Designing a minibinder against an SseB N-terminal domain-containing protein from Longimicrobium

Target sequence: MNNPEDGNRSDATDAIRAARAGTLPVEQMLSTLLAAKVSVPLAEPPVMEGARMLSWKPATVTRDTDGEQFIVVFTDDKLDGQYAKWRPEYPIRLRVGGDWLMTVLPAGHGIIFNLGGGEILFEWSARDIQAYPTGRQA

Starting binder, 82 residues: MYKVKTSVGFASKGVDEEDIENFKVVFELFFEVKDEEELRKLLKVTLERFGFDVDIEDIEPTIYAFKDEYVIKFEIEEVEEQ

Predicted structure:
């Protein structure tokens, strides 16, 4: 049965773990991520035009091998909280569905889920996002 | 310390004040600020960034702002640091 701390884990975190372990197809993990509420650290409130996000300053990391930039996103509350301590310049959390996040993702950016999480970390490149059937970035 | 939950969304055409709580939320922002001075700064910056030209004079537990069909709802909770 559930204890309070298990209730804070998301189905998306479990899907990443299972996909990384080879027990869940990657397509199913991605579908689960898009259906889940995720948390994005921000430096400041976004600039909006109506419901469209014109500009925003999410936390990013750069992959050393090719310079690709990734938006930092969390499905795990513990890692999210640790990140807030490591990067106090990103004090705001945008909480949104993964599918909505795809509509505001900057062109050419990937997403890294659960930075620092080892077995629950998932890196989704910009190329792979563009190839996903419901990727509406452009 | 204050915890602020900001809900951003839109309401159907013809929203009146009784139906404001039924607006459709697009996303939420969560903030923590240390005191009322920082709270007022945060609310003002957020409203400006969302294109609302509204001054907040009194801090209430729930504050709404409107522009056309777009709605911002601030839910403000004063909490002890723990």
């Amino acid at each position: 049965m559930n204890n309070p701390e298990d209730g804070n884990r998301s189905d998306a975190t479990d899907a990443i773990r299972a996909a990384r372990a080879g027990t869940l197809p990657v397509e199913q993990m991605l579908s689960t991520l898009l259906a889940a509420k995720v948390s994005v650290p921000l430096a400041e409130p976004p600039v909006m035009e109506g419901a469209r996000m014109l500009s925003w300053k999410p936390a990013t990391v750069t992959r050393d091998t090719d310079g690709e930039q990734f938006i930092v996103v969390f499905t795990d509350d513990k890692l999210d909280g640790q990140y807030a301590k490591w990067r106090p310049e990103y004090p705001i959390r945008l909480r949104v569905g993964g599918d909505w996040l795809m509509t505001v993702l900057p062109a050419g950016h990937g997403i890294i889920f659960n930075l620092g999480g080892g077995e629950i970390l998932f890196e989704w490149s910009a190329r792979d996002i563009q190839a996903y059937p419901t990727g509406r970035q452009a | 310390m204050y915890k602020v939950k900001t809900s951003v969304g839109f309401a159907s055409k013809g929203v009146d004040e009784e139906d404001i709580e039924n607006f459709k939320v697009v996303f939420e922002l969560f903030f923590e600020v240390k005191d009322e001075e920082e709270l007022r700064k945060l609310l003002k910056v957020t409203l400006e960034r969302f294109g609302f030209d509204v001054d907040i004079e009194d801090i209430e537990p729930t504050i709404y702002a409107f522009k056309d069909e777009y709605v911002i709802k601030f839910e403000i909770e004063e909490v002890e640091e723990q």

The site on this Longimicrobium protein has two main parts. One runs from Glu44 through Pro45, Pro46, Val47 and Met48 to Gly50 and Ala51. The other is a strand comprising Ile92, Arg93, Leu94, Arg95 and Val96, with Trp100 in a nearby helix. The binder's second strand pairs with this target strand through backbone hydrogen bonds, its first helix lies against the stretch around target Pro45, and its fourth strand reaches target Gly50 and Ala51.

All structures and binding effects described here are predicted by computation, and none is measured at the bench. Each mutant is made from, and compared with, the current lead, which at first is the starting binder.

1. Q: Binder Gly51 sits in a loop and has no consistent contact with the target. What does Gly51Lys do? A: Predicted affinity is essentially unchanged, and glycine stays. The lysine only grazes target Val47 and Met48, probably too lightly to matter. Elsewhere, binder Glu28 comes near the similarly charged target Glu5.

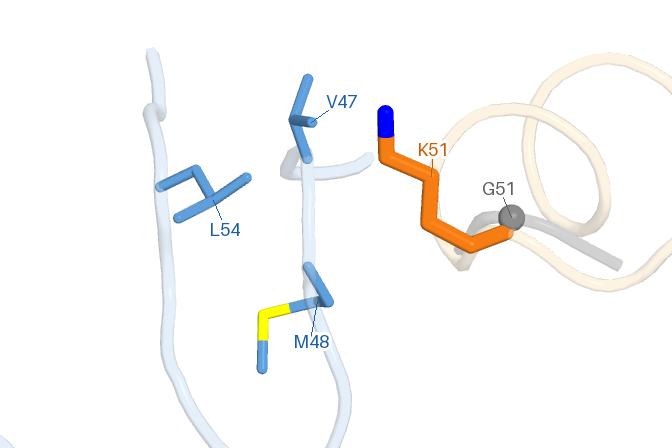
Gly51Lys near target Val47, Met48 and Leu54, with the old residue in gray, the new one in orange and the target's residues in blue. These views use one predicted model apiece and draw its polar contacts as dashes; a bond that most other predictions lack is treated as absent in the text.

2. Q: Thr46, in the binder's first helix, brushes target Pro45. How does Thr46Ala fare? A: It scores below the current lead and is dropped. No reliable bound structure emerges, but alanine may be too short to maintain even that light contact.

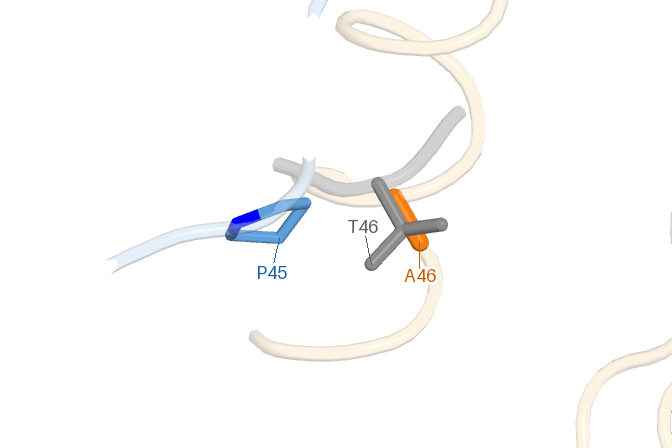
Thr46Ala beside target Pro45.

3. Q: Arg49, in the same helix, lies against target Glu44, Pro45, Pro46 and Val47. It forms a salt bridge with Glu44, a hydrogen bond to the Pro45 backbone and a backbone-to-backbone bond with Met48. What follows from Arg49Met? A: Computed binding goes down sharply, so arginine stays. The mutant cannot be placed on the target with confidence. Methionine is long but cannot donate a side-chain hydrogen bond, which suggests that polar contacts matter here.

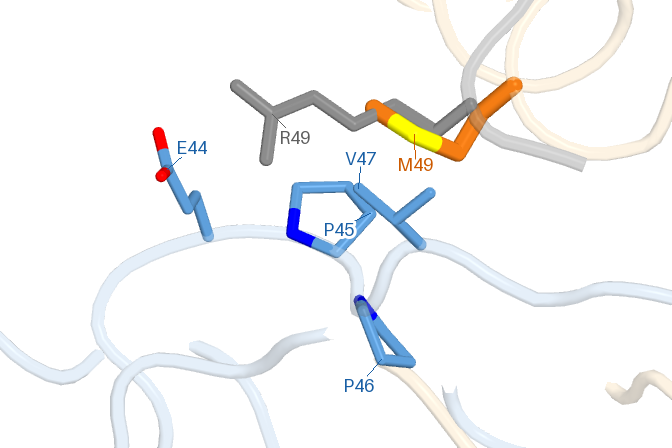
Arg49Met with target Glu44, Pro45, Pro46 and Val47.

4. Q: On the binder's second strand, Leu29 nestles among target Pro46, Ile92 and Leu94, while Phe30 rests on target Arg93 and Arg95 and pairs with the Arg93 backbone. What happens with Leu29Trp plus Phe30Tyr? A: This mutant is expected to be a much weaker binder and is discarded. Its bound arrangement is uncertain. Tryptophan may overcrowd the space that leucine fills, though the two mutations cannot be judged separately.

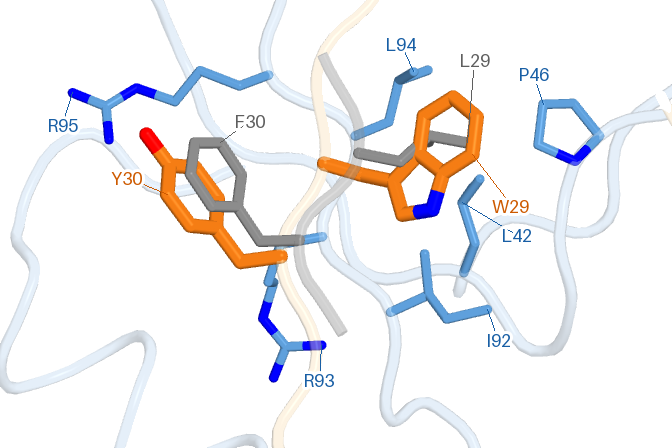
Leu29Trp and Phe30Tyr with target Leu42, Pro46 and Ile92 through Arg95.

5. Q: Binder Arg49 still spans target Glu44 to Met48, with its salt bridge and hydrogen bonds. What is the effect of Arg49Ser? A: Predicted affinity is lower, and the current lead stands. There is no dependable model of the contacts. Serine can donate a hydrogen bond, but perhaps cannot reach the target Pro45 backbone.

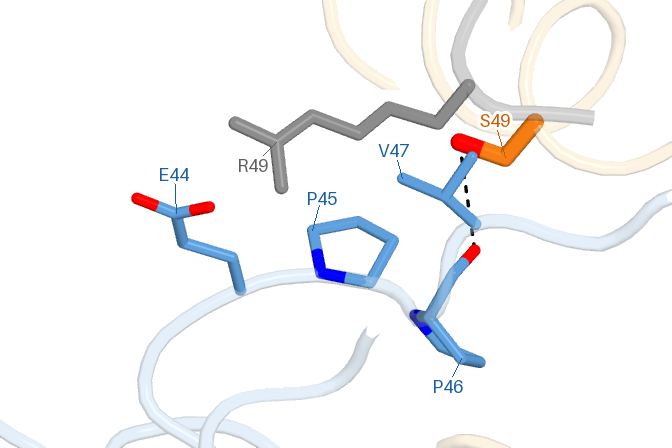
Arg49Ser alongside target Glu44 through Val47.

6. Q: Arg49Asn puts a neutral amide in place of that same arginine, the partner of target Glu44 and the Pro45 backbone. How does it compare? A: It scores above the current lead and replaces it. Asn49 keeps the hydrogen bonds to target Pro45 and Met48 and the contact with Val47, while giving up the salt bridge and the other packing. The charge therefore seems dispensable, and a compact donor may make the Pro45 bond with less loss of flexibility.

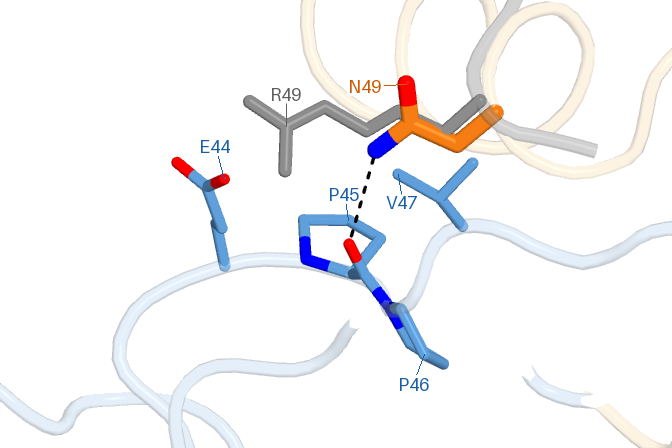
Arg49Asn alongside target Glu44 through Val47.

7. Q: In the current lead, binder Thr46 now rests against target Pro45. What does Thr46Ile bring? A: Computed binding goes up, and Ile46 is carried forward with Asn49. The partner is still Pro45. Isoleucine is branched like threonine but larger and nonpolar, so it probably covers the proline ring better.

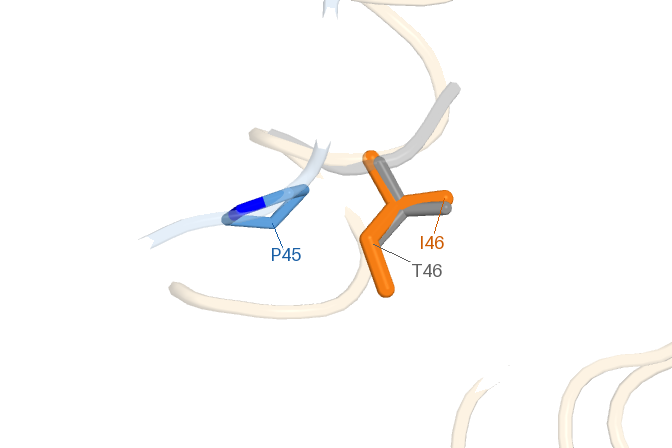
Thr46Ile next to target Pro45.

8. Q: Phe27, on the binder's second strand, contacts target Met48, Leu94 and Trp100, and binder Ile46 covers target Pro45. What about Phe27Tyr with Ile46Asp? A: The pair is computed to be highly unfavorable and is not kept. No trustworthy complex is predicted. Both mutations bring polar groups to nonpolar surfaces, where shedding water is costly, so either could be responsible.

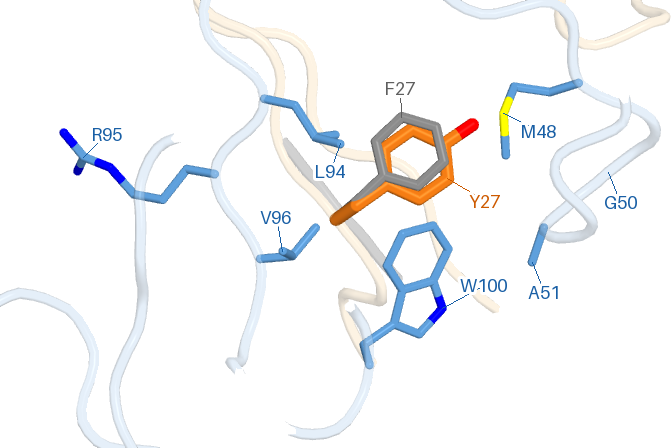
Phe27Tyr among target residues including Met48, Leu94 and Trp100.

9. Q: Phe50, in the binder's first helix, touches target Pro46 and Met48. How does Phe50Ile do? A: It scores level with the current lead, so phenylalanine remains. Ile50 holds on to Met48 alone, and binder Phe10 takes over from Tyr70 against target Ala51. The aromatic ring appears not to be essential.

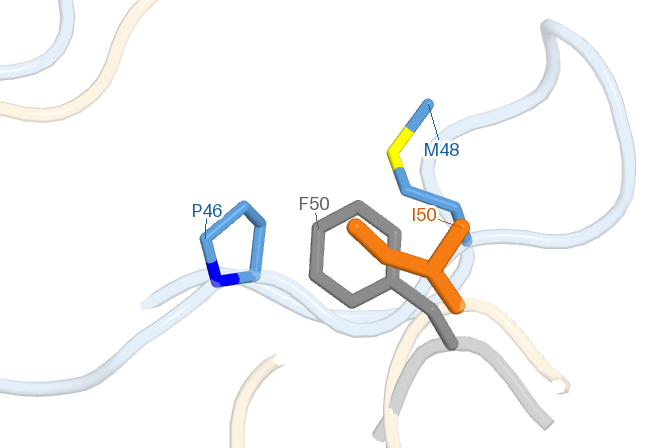
Phe50Ile with target Pro46 and Met48.

10. Q: Binder Glu28, on the second strand, pairs its backbone with that of target Arg95. What does Glu28Arg do? A: Predicted affinity is far lower, and glutamate is retained. The mutant has no convincing bound position. Arginine could make the same backbone bond, so repulsion from the positive Arg95 is a plausible cause.

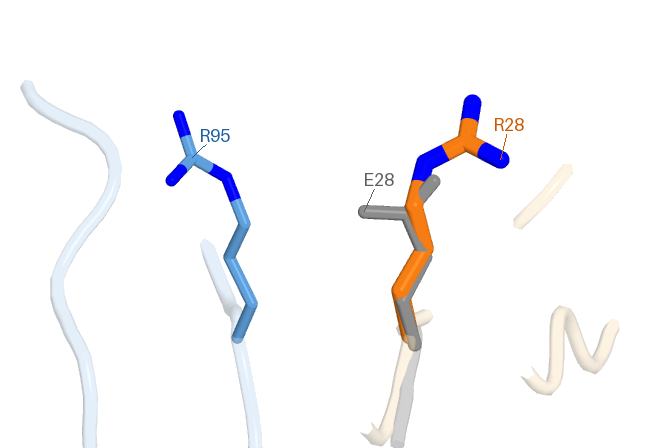
Glu28Arg, laid onto the earlier design's pose, near target Arg95.

11. Q: Binder Leu29 meets target Pro46, Ile92 and Leu94. What comes of swapping in its isomer, Leu29Ile? A: Computed binding goes down steeply, and leucine stays. Ile29 touches only Pro46, and binder Phe31 also loses target Ile92. Branching closer to the backbone probably keeps the side chain from filling this space.

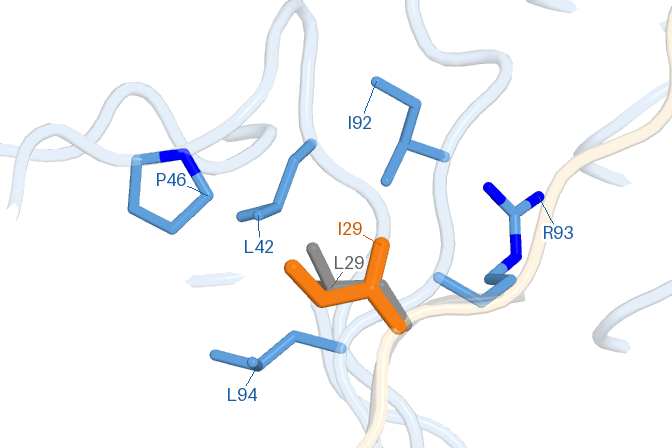
Leu29Ile with target Leu42, Pro46, Ile92, Arg93 and Leu94.

12. Q: Binder Asn49 bonds to target Pro45 and Met48 and touches Val47, while binder Phe50 lies on Pro46 and Met48. How does Asn49Arg with Phe50Leu compare? A: The mutant is expected to be a weaker binder and is set aside. Arg49 recovers its former contacts, salt bridge included, and Leu50 touches only Met48. The result fits the earlier preference for asparagine, though leucine may contribute.

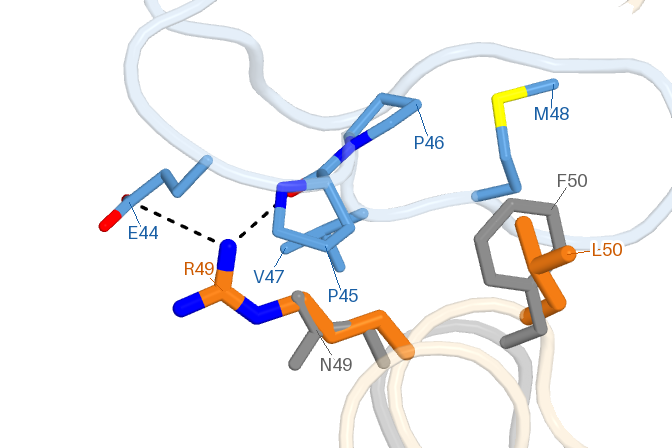
Asn49Arg and Phe50Leu along target Glu44 through Met48.

13. Q: Binder Phe27 sits against target Met48, Leu94 and Trp100, and binder Ile46 against Pro45. What results from Phe27Val and Ile46Val together? A: The mutant scores far below the current lead, which is kept. Val27 loses Met48, Val46 still meets Pro45, and target Ala51 contacts binder Val26 instead of Tyr70. The smaller side chains likely fill the interface less well, but the share of each is unknown.

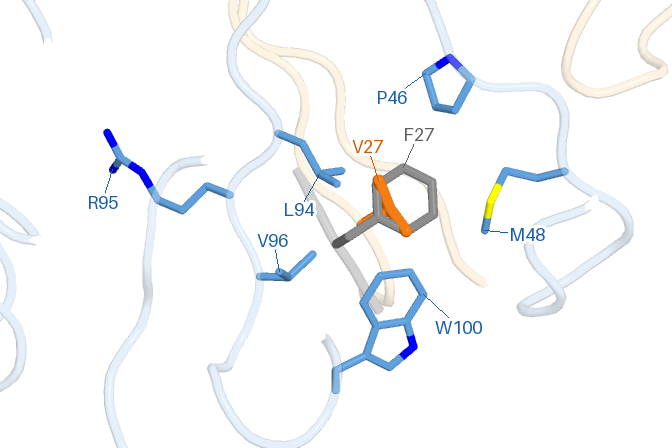
Phe27Val with target residues including Met48, Leu94 and Trp100.

14. Q: Binder Phe27 has those same three partners, and Tyr70, on the fourth strand, touches target Gly50 and Ala51. What about Phe27Leu with Tyr70Phe? A: The pair is computed to be favorable, and both mutations join the current lead. Leu27 keeps target Met48, Leu94 and Trp100, while Phe70 touches only Gly50. These contacts do not explain the gain, and neither mutation can be credited alone.

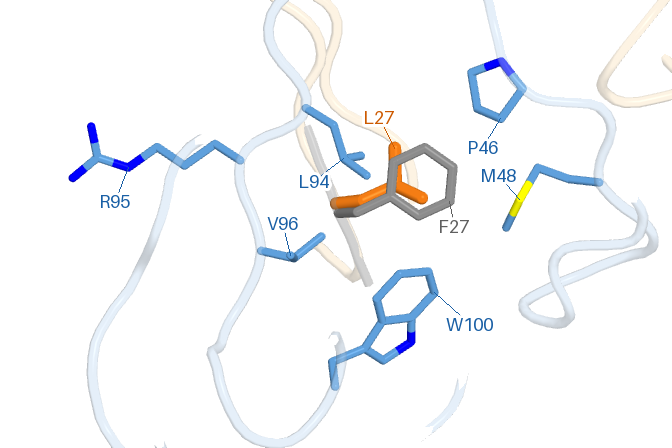
Phe27Leu with target residues including Met48, Leu94 and Trp100.

15. Q: Binder Gly51 still lacks a steady partner on the target. What does Gly51Lys do in this background? A: Computed binding holds about steady, and the mutation is not adopted. Lysine skims target Val47, Met48 and Leu54, apparently burying little surface.

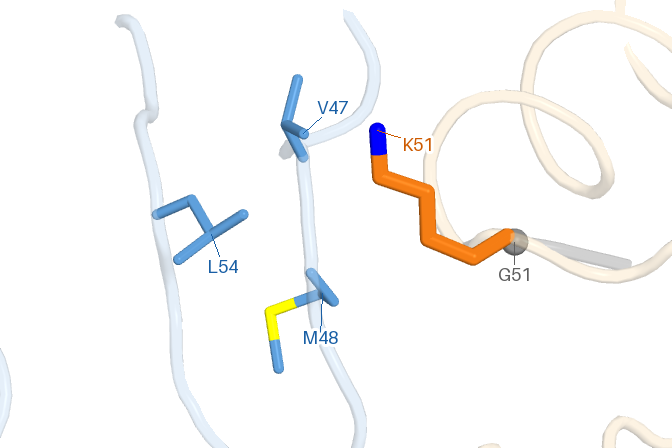
Gly51Lys near target Val47, Met48 and Leu54.

16. Q: Binder Leu27 contacts target Met48, Leu94 and Trp100, and binder Ile46 contacts Pro45. How does Leu27Met with Ile46Ala fare? A: Predicted affinity is much lower, so neither is kept. Both new residues retain the same partners, leaving the drop unexplained by contacts alone. Alanine may cover Pro45 poorly, in line with Thr46Ala, and methionine's flexibility could add a cost.

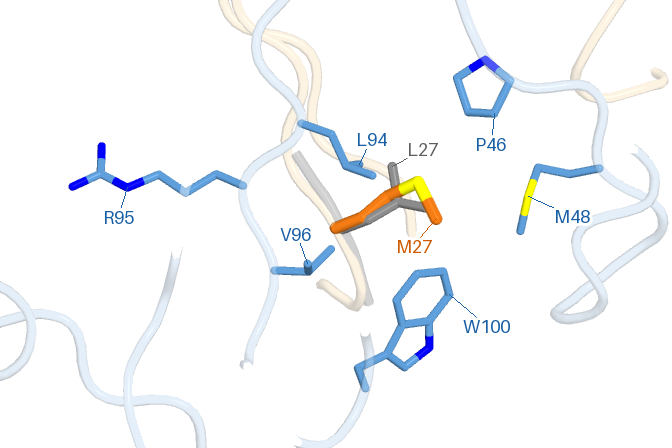
Leu27Met amid target residues including Met48, Leu94 and Trp100.

17. Q: Gly14 and Gly51 lie in binder loops, neither in lasting contact with the target. What follows from Gly14Asp plus Gly51Lys? A: The pair is computed to be roughly neutral, and both glycines remain. Asp14 finds no stable partner, and Lys51 just brushes target Val47, Met48 and Leu54. Both positions seem peripheral.

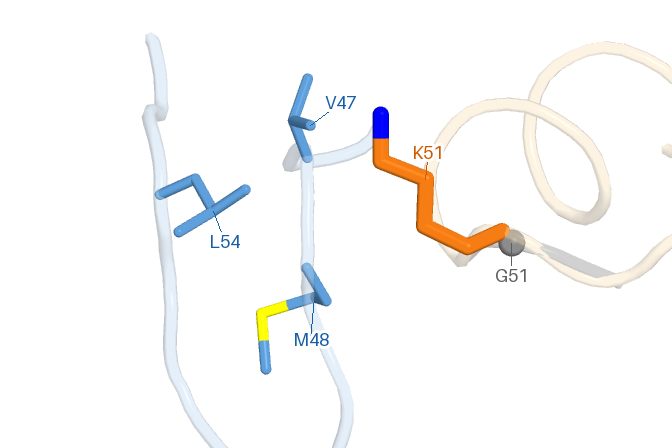
Gly51Lys beside target Val47, Met48 and Leu54.

18. Q: Binder Ile46 rests on target Pro45. What is the effect of Ile46Ser? A: The mutant is expected to be a far weaker binder, and isoleucine stays. Its placement on the target is unresolved. A small polar side chain presumably offers the proline ring little to pack against, and here no second mutation clouds the comparison.

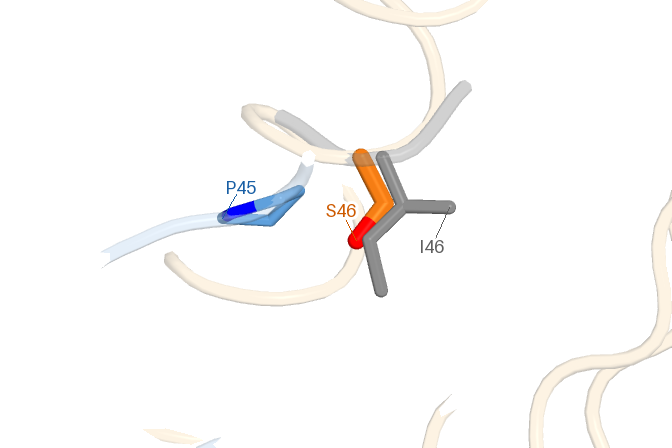
Ile46Ser next to target Pro45.

19. Q: Binder loop residues Gly51 and Asp58 make no regular contact with the target. What do Gly51Lys and Asp58Lys do together? A: Predicted affinity is about the same, and the current lead is unchanged. Lys51 grazes target Val47 and Met48, and Lys58 gains no steady partner, so the added positive charge probably has nothing to act on.

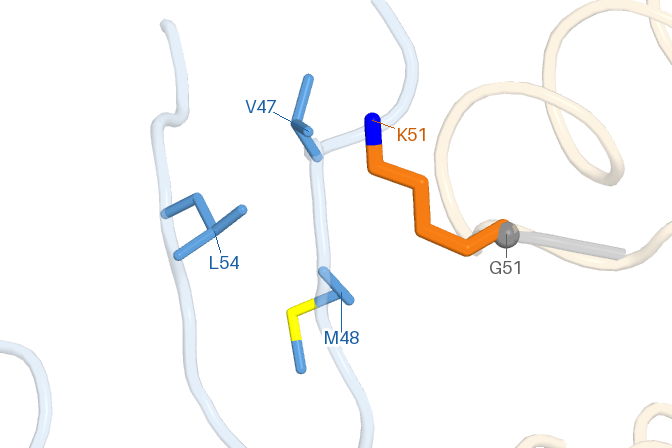
Gly51Lys with target Val47, Met48 and Leu54.

The best design overall is mutant 14, which carries Phe27Leu, Thr46Ile, Arg49Asn and Tyr70Phe. Its interface is modelled with confidence, and it is expected to be a much stronger binder than the starting design.

Final sequence: MYKVKTSVGFASKGVDEEDIENFKVVLELFFEVKDEEELRKLLKVILENFGFDVDIEDIEPTIYAFKDEFVIKFEIEEVEEQ

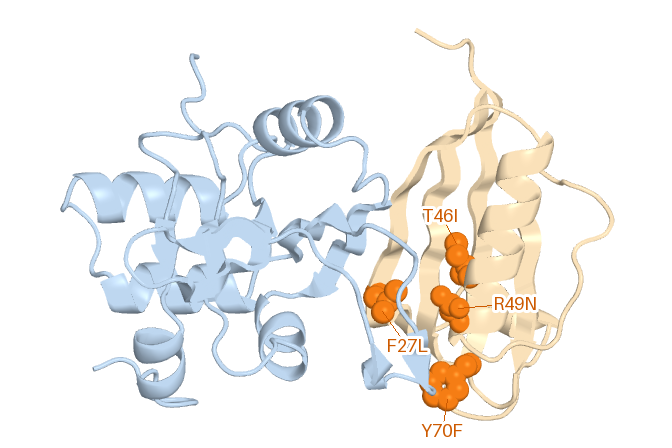
The whole final complex, with the target in pale blue, the binder in pale orange and the side chains that differ from the start as orange spheres.

The predictions favor a binder that pairs a strand with the target's and sets closely fitting nonpolar side chains beside it. The backbones of binder Glu28 and Phe30 bond to target Arg95 and Arg93. Binder position 29 prefers leucine, which reaches target Pro46, Ile92 and Leu94. Position 27 suits leucine or phenylalanine, spanning target Met48, Leu94 and Trp100, with leucine's advantage seen only together with binder Phe70. On the binder's helix, the favored residues are isoleucine at 46, covering target Pro45, and asparagine at 49, bonding to that proline's backbone. Position 50 accepts phenylalanine or isoleucine against target Met48.

The predictions argue against isoleucine at binder position 29, arginine at 28, alanine or serine at 46, and methionine or serine at 49, where arginine also trails asparagine despite its salt bridge. Tryptophan at 29, tyrosine at 30, aspartate or valine at 46, leucine at 50, and tyrosine, valine or methionine at 27 are suspect, but appear only in double mutants. The charged residues tried at loop positions 14, 51 and 58 bring no clear computed benefit.